# Mutations in a minibinder against a Microvirga BON domain-containing protein

The target was a BON domain-containing protein from Microvirga.

Target sequence: MPDLHVLTSNQQPMDQDNNIVLTEVVRPGRGMEYTVTVSIDGTAIAVSGPFLTLDDAVDQANDQAKHYALDPIYFRREQA

Starting binder sequence: MSAEEIVKEALERIAAIAKKAQKEESPEEKERLVEEMKRIFDEMERELERQPPSGELEKAMIKAKRARAFQDFASKNQNYEKQVKFLERAIRQ

In silico complex, binder last:
Amino acid sequence: MPDLHVLTSNQQPMDQDNNIVLTEVVRPGRGMEYTVTVSIDGTAIAVSGPFLTLDDAVDQANDQAKHYALDPIYFRREQA
Amino acid sequence: MSAEEIVKEALERIAAIAKKAQKEESPEEKERLVEEMKRIFDEMERELERQPPSGELEKAMIKAKRARAFQDFASKNQNYEKQVKFLERAIRQ
């Protein structure tokens, strides 16, 4: 399992232009959802999800991090 | 031809077409240009598949995958300017 680098609300990825972020969103009445966002050259070029489990989102993030050579995978928790 | 040269030549061809798509007003003609770019990506990937395994090939394949993702983004969002900028930087690398 890859090491997820947790971002607090005021932190940004080390490379702000090229990164991969797994976001946990808590939506009232809908439960917990996860998305994976790949940014290349400052553009969010791919968004995957929503996933209903962290495990599925981590699997997707691992595949995309490998595919695009992005390290580490960041994790951010958001409220909707 | 090396993996690096394969990608560079393909991306140069794709960038020229992306610049045309950026200026084109006809949705039908833009669609033809996008399909032409997709064919070049497919050809590039087939050529890379014939290369022996190497670190150079791995780097070339990553660059190719990122470029195709940008093309998909560009056609979805009608934003060929960012695609052209990415391609020009990728060609220089």

Nothing here was measured: every structure and every effect on binding is a computed prediction.

## Round 1: A16P

For the A16P variant, the predicted strength of binding stayed about the same, and the starting design remained the incumbent. Binder position 16, in helix 1, made no stable target contact as alanine or proline. Proline tends to disrupt helices, but no cost was apparent here.

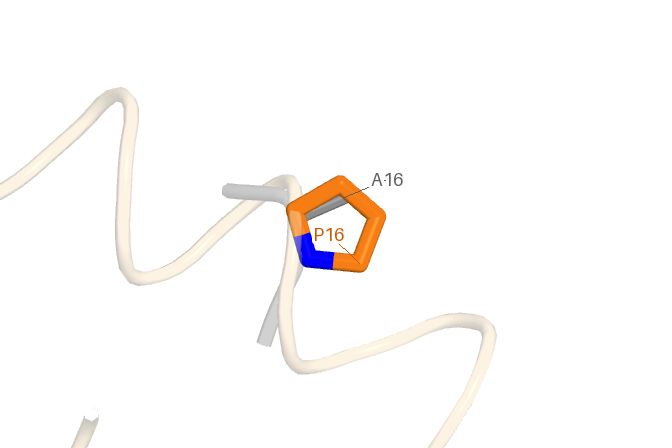
A16P, with the old side chain gray and the new one orange; target residues, blue in the close-ups, are too distant to appear here. Each close-up shows one of several predicted models, with close polar atoms joined by dashes; the text goes by what most predictions agree on, which may be fewer bonds.

## Round 2: K19E/F70L

Following K19E/F70L, the binder was predicted to bind more tightly, and it became the incumbent. In binder helix 3, Phe70 had rested against target Ile40, Asp41, Thr43 and Ile45, whereas the smaller Leu70 met only Ile40. Binder position 19, in helix 1, stayed off the interface. Leucine may fit beside isoleucine more comfortably, but the contacts did not explain the gain, and neither mutation was tested alone.

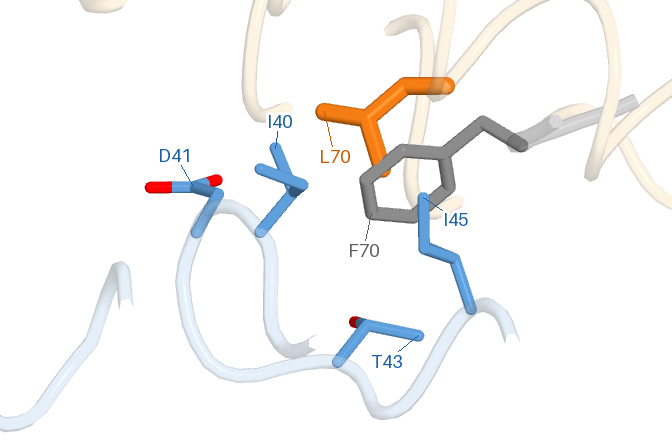
F70L beside target Ile40, Asp41, Thr43 and Ile45.

## Round 3: V34A/F41H

With V34A/F41H, the modelled binder held the target more firmly, and both mutations were carried forward. Neither position, both in binder helix 2, engaged the target before or after. An indirect effect on the helical bundle was possible, but could not be assigned to either mutation.

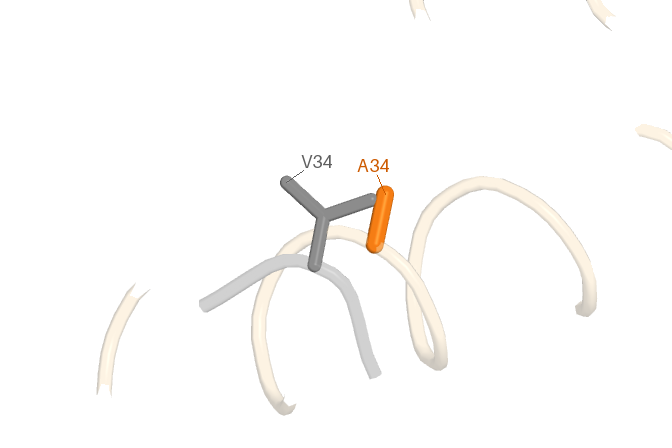
V34A, with no target residue near enough to draw.

## Round 4: R66L

Once R66L was made, the predicted interaction was severely undermined, and the mutation was discarded. In the incumbent, Arg66 of binder helix 3 lay against target Asn18 and Ile40; with leucine, no reliable bound arrangement emerged. Arginine offers a long aliphatic stem and a charged, polar tip, and leucine probably could not serve both of these unlike neighbors.

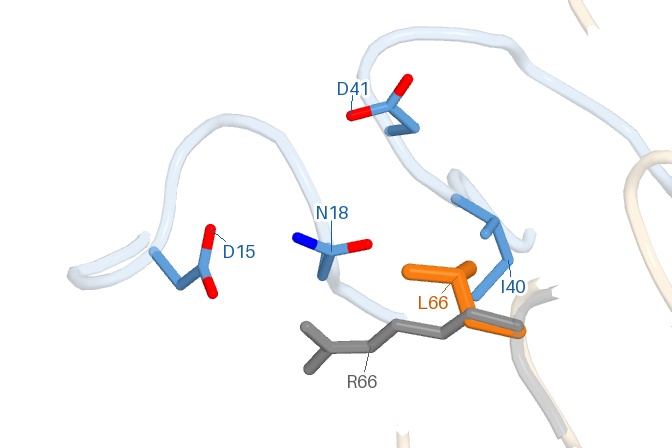
R66L overlaid on the incumbent's pose, with target Asp15, Asn18, Ile40 and Asp41.

## Round 5: Y80F

The binder with Y80F roughly matched the incumbent in predicted binding and did not replace it. Position 80, in binder helix 4, had no persistent target contact with or without its hydroxyl. Elsewhere, binder Lys65 lost its hydrogen bond to the backbone of target His67, and binder Leu70 lost a contact it had by then formed with target Asp41. Neither loss carried an evident penalty.

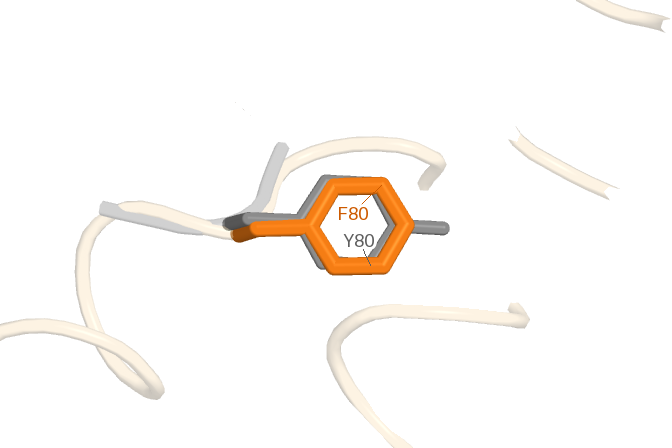
Y80F, with no target residue in drawing range.

## Round 6: A67V

Our model estimated that A67V diminished binding, so alanine was retained. Binder position 67 lay in helix 3 but did not itself engage the target in either form. Nearby Leu70 again lost touch with target Asp41, a change that had been harmless in round 5. The bulkier, β-branched valine may instead have strained the helix or its packing within the binder.

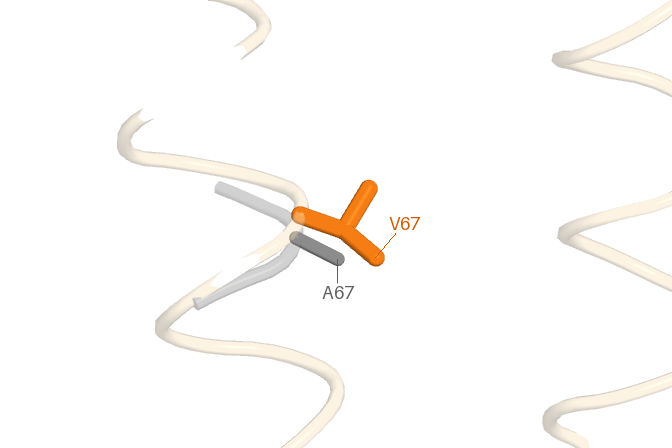
A67V, too far from the target for any of its residues to be drawn.

## Round 7: R66Q

For the R66Q variant, the predicted strength of binding shrank sharply, and the incumbent stood. Binder Gln66 still lay against target Ile40 but no longer reached Asn18. Since polar glutamine and nonpolar leucine both fared poorly, the site seemed to need arginine's length, its positive charge, or both.

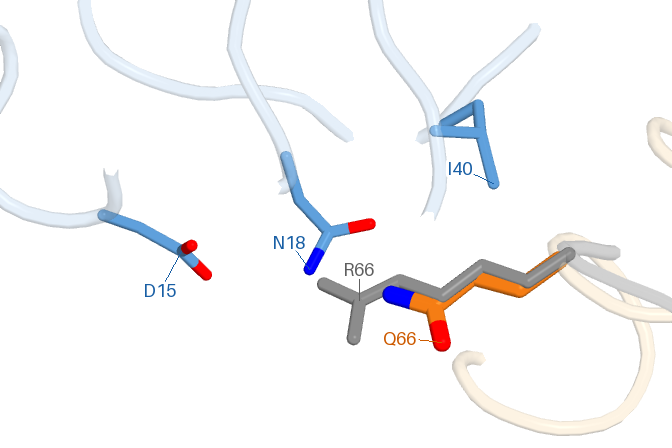
R66Q near target Asp15, Asn18 and Ile40.

## Round 8: L70R/K82L

Following L70R/K82L, the binder was expected to bind far less tightly, and the pair was rejected. Binder Leu70 had contacted target Ile40 and Asp41, and Lys82, in binder helix 4, had rested on target Thr43. The variant could not be placed on the target with confidence. A charge next to Ile40 or the loss of lysine beside Thr43 could have been responsible.

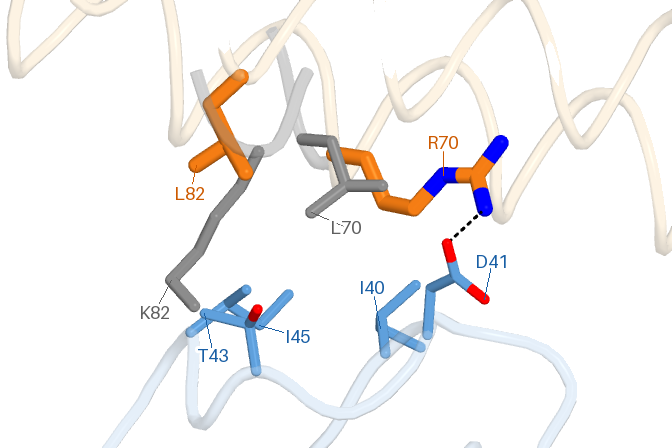
L70R/K82L with target Ile40, Asp41, Thr43 and Ile45.

## Round 9: E31Q/R66A

With E31Q/R66A, the modelled binder held the target much less firmly, and neither mutation was kept. Glu31, in binder helix 2, had been outside the interface, while alanine removed most of the side chain that had met target Asn18 and Ile40. No dependable complex was obtained. Rounds 4 and 7 made R66A the likelier cause, although it was not isolated.

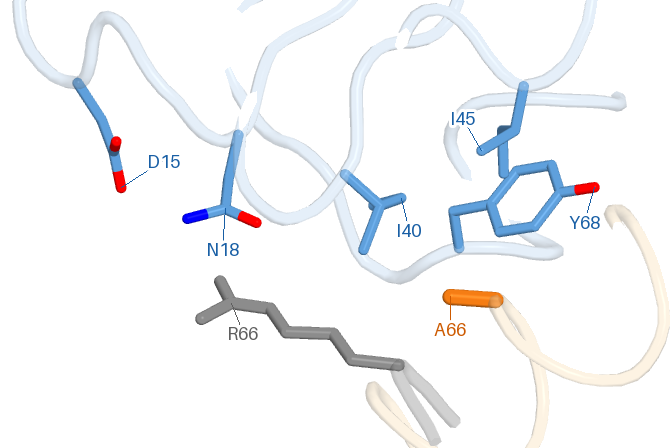
R66A amid target Asp15, Asn18, Ile40, Ile45 and Tyr68.

## Round 10: A69S/R89K

Once A69S/R89K was made, the computed interaction was weakened, leaving the incumbent in place. In binder helix 3, Ser69 kept alanine's contact with target Tyr68; in helix 4, Lys89 kept arginine's salt bridge to target Asp41. Binder Lys65 gained contact with Tyr68, and Leu70 lost Asp41. With the mutated residues' partners unchanged, the cause was unclear: a hydroxyl may have suited the nonpolar surroundings poorly, or lysine may have paired less well with the carboxylate.

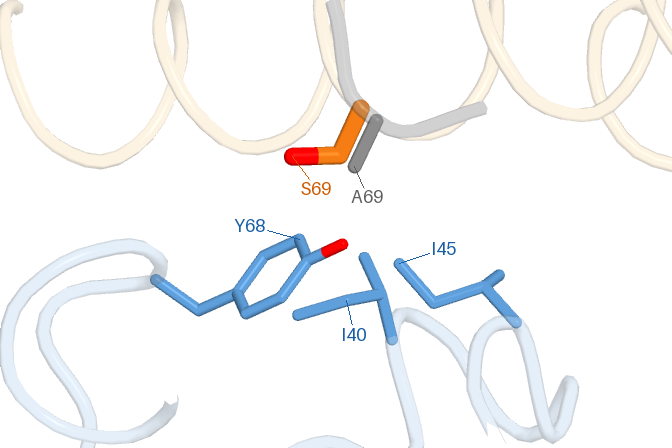
A69S facing target Ile40, Ile45 and Tyr68.

## Round 11: F86S/R89H

The binder with F86S/R89H fell far short of the incumbent in predicted binding and was set aside. In binder helix 4, Phe86 had leaned on target Asp41; Ser86 kept that contact and added a hydrogen bond. However, the shorter, mostly neutral His89 lost the salt bridge to Asp41. The new bond apparently could not offset losing the ion pair, the aromatic bulk, or both.

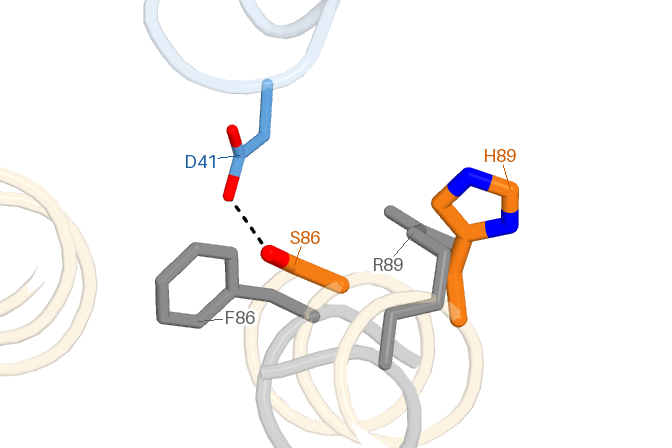
F86S/R89H beside target Asp41.

## Round 12: A69V/F73T

Our model estimated that A69V/F73T greatly diminished binding, and the incumbent was unchanged. In binder helix 3, Ala69 had met target Tyr68, and Phe73 had covered the strand residues Thr43 and Ile45. The variant had no well-defined binding mode. Threonine offered much less nonpolar surface than phenylalanine, and adding two β-branched residues may also have destabilized the helix.

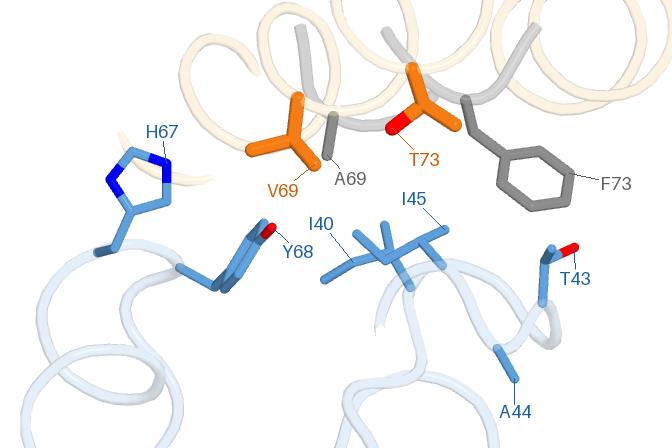
A69V/F73T with target Ile40, Thr43, Ala44, Ile45, His67 and Tyr68.

## Round 13: R66E/L70K

For the R66E/L70K variant, predicted binding dropped steeply, and the pair was discarded. Both original binder residues had touched target Ile40, with Arg66 also reaching Asn18 and Leu70 reaching Asp41. Their replacements yielded no convincing complex. Charge reversal at 66 and a new charge at 70 were each plausible liabilities, though losing Arg66 alone had already been very costly.

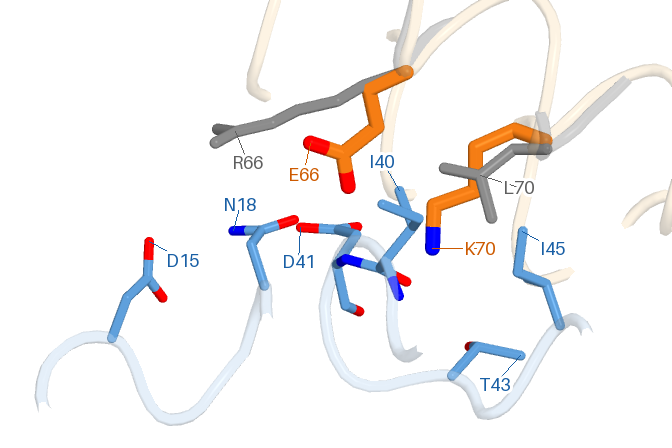
R66E/L70K overlaid on the incumbent's pose, with target Asp15, Asn18, Ile40, Asp41, Thr43 and Ile45.

## Round 14: A69V

Following A69V alone, the binder was predicted to bind less tightly, so Ala69 stayed. Binder Val69 touched target Ile40 and Ile45 as well as Tyr68, but the extra contacts may have reflected crowding in a space suited to a methyl group. The loss was milder than in round 12, suggesting that F73T had added to the damage there.

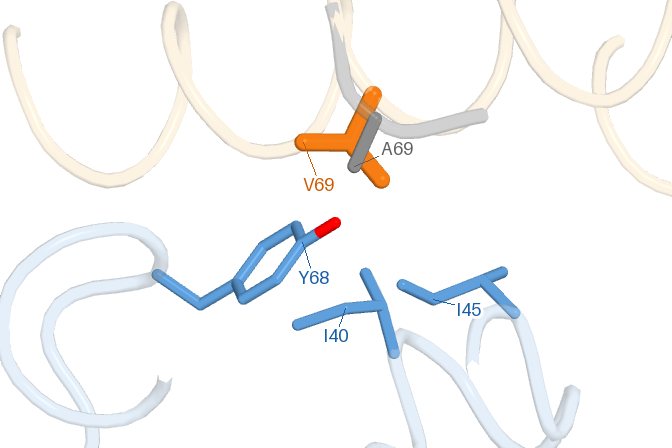
A69V among target Ile40, Ile45 and Tyr68.

## Round 15: K82L

With K82L alone, the modelled binder held the target far less firmly, and lysine was retained. Binder Lys82 had lain against target Thr43, whereas the leucine variant had no trustworthy bound position. Lysine's reach or charge probably mattered more than this modest contact implied. K82L was thus enough to account for round 8, leaving the effect of L70R unresolved.

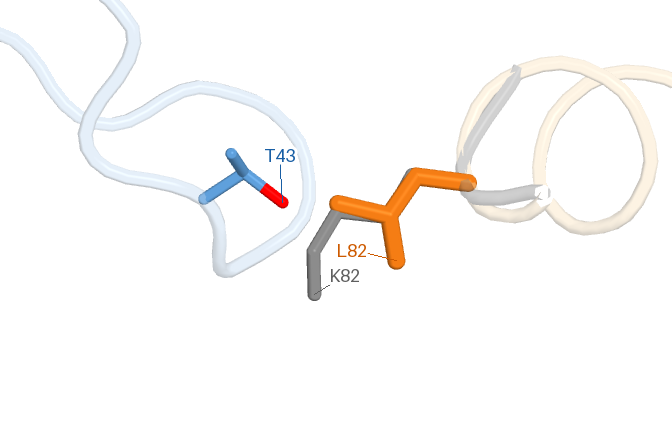
K82L overlaid on the incumbent's pose, beside target Thr43.

## Round 16: K65S/R89H

Once K65S/R89H was made, the predicted interaction was undermined, and the incumbent remained. In binder helix 3, Lys65 had hydrogen-bonded to the backbone of target His67, a residue that Ser65 only grazed. Binder His89 again failed to engage target Asp41. Either change could have contributed, but the larger loss in round 11 hinted that F86S had carried its own cost.

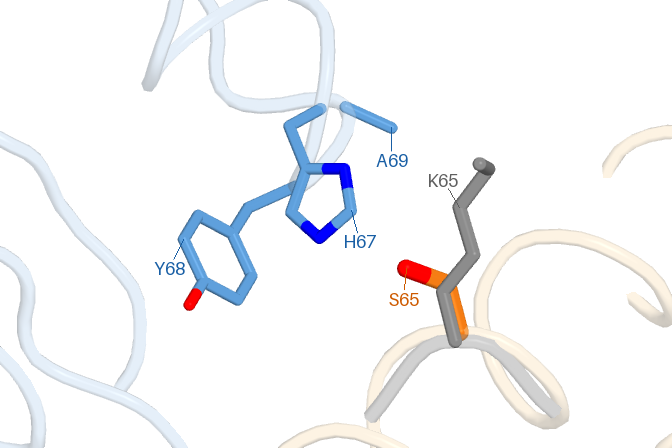
K65S near target His67, Tyr68 and Ala69.

## Round 17: K65I

The binder with K65I was predicted to outbind the incumbent and replaced it. Binder Ile65 gave up the hydrogen bond to target His67 and settled against target Tyr68. Nonpolar contact with the aromatic ring was plausibly worth more than a hydrogen bond that competed with water and had appeared dispensable in round 5.

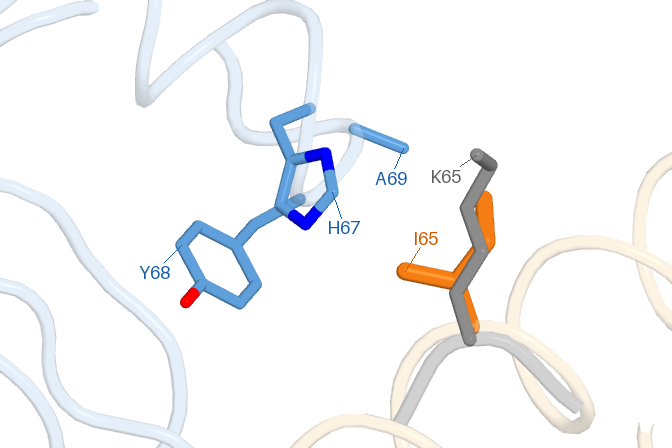
K65I near target His67, Tyr68 and Ala69.

## The resulting design and the target's preferences

The best design combined K19E, V34A, F41H, K65I and F70L. Its interface was modelled with confidence, and its predicted binding far exceeded that of the starting design.

Final binder sequence: MSAEEIVKEALERIAAIAEKAQKEESPEEKERLAEEMKRIHDEMERELERQPPSGELEKAMIKAIRARALQDFASKNQNYEKQVKFLERAIRQ

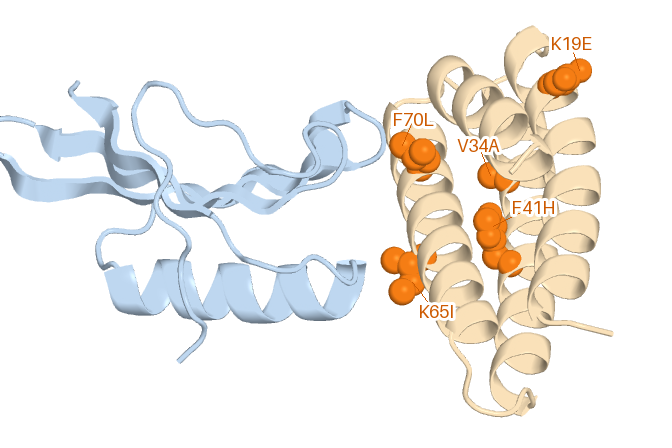
The final complex, with the target pale blue, the binder pale orange and side chains that differ from the start as orange spheres.

The predictions favored a largely nonpolar face on binder helix 3: isoleucine at 65 against target Tyr68, a small alanine at 69 against Ile40 and Tyr68, leucine at 70 against Ile40 and Asp41, and phenylalanine at 73 over Thr43 and Ile45. They also favored long, positively charged binder side chains, with Arg66 on target Asn18 and Ile40, Lys82 on Thr43, and Arg89 forming a salt bridge to Asp41, which binder Phe86 also contacted. Support for binder positions 70, 73, 86 and 89 came only from paired mutations and was less certain.

The predictions argued most clearly against replacing binder Arg66 or exchanging Lys82 for leucine, and more moderately against valine at 67 or 69. On this surface, they favored side chains of suitable size and charge over simply adding contacts or hydrogen bonds.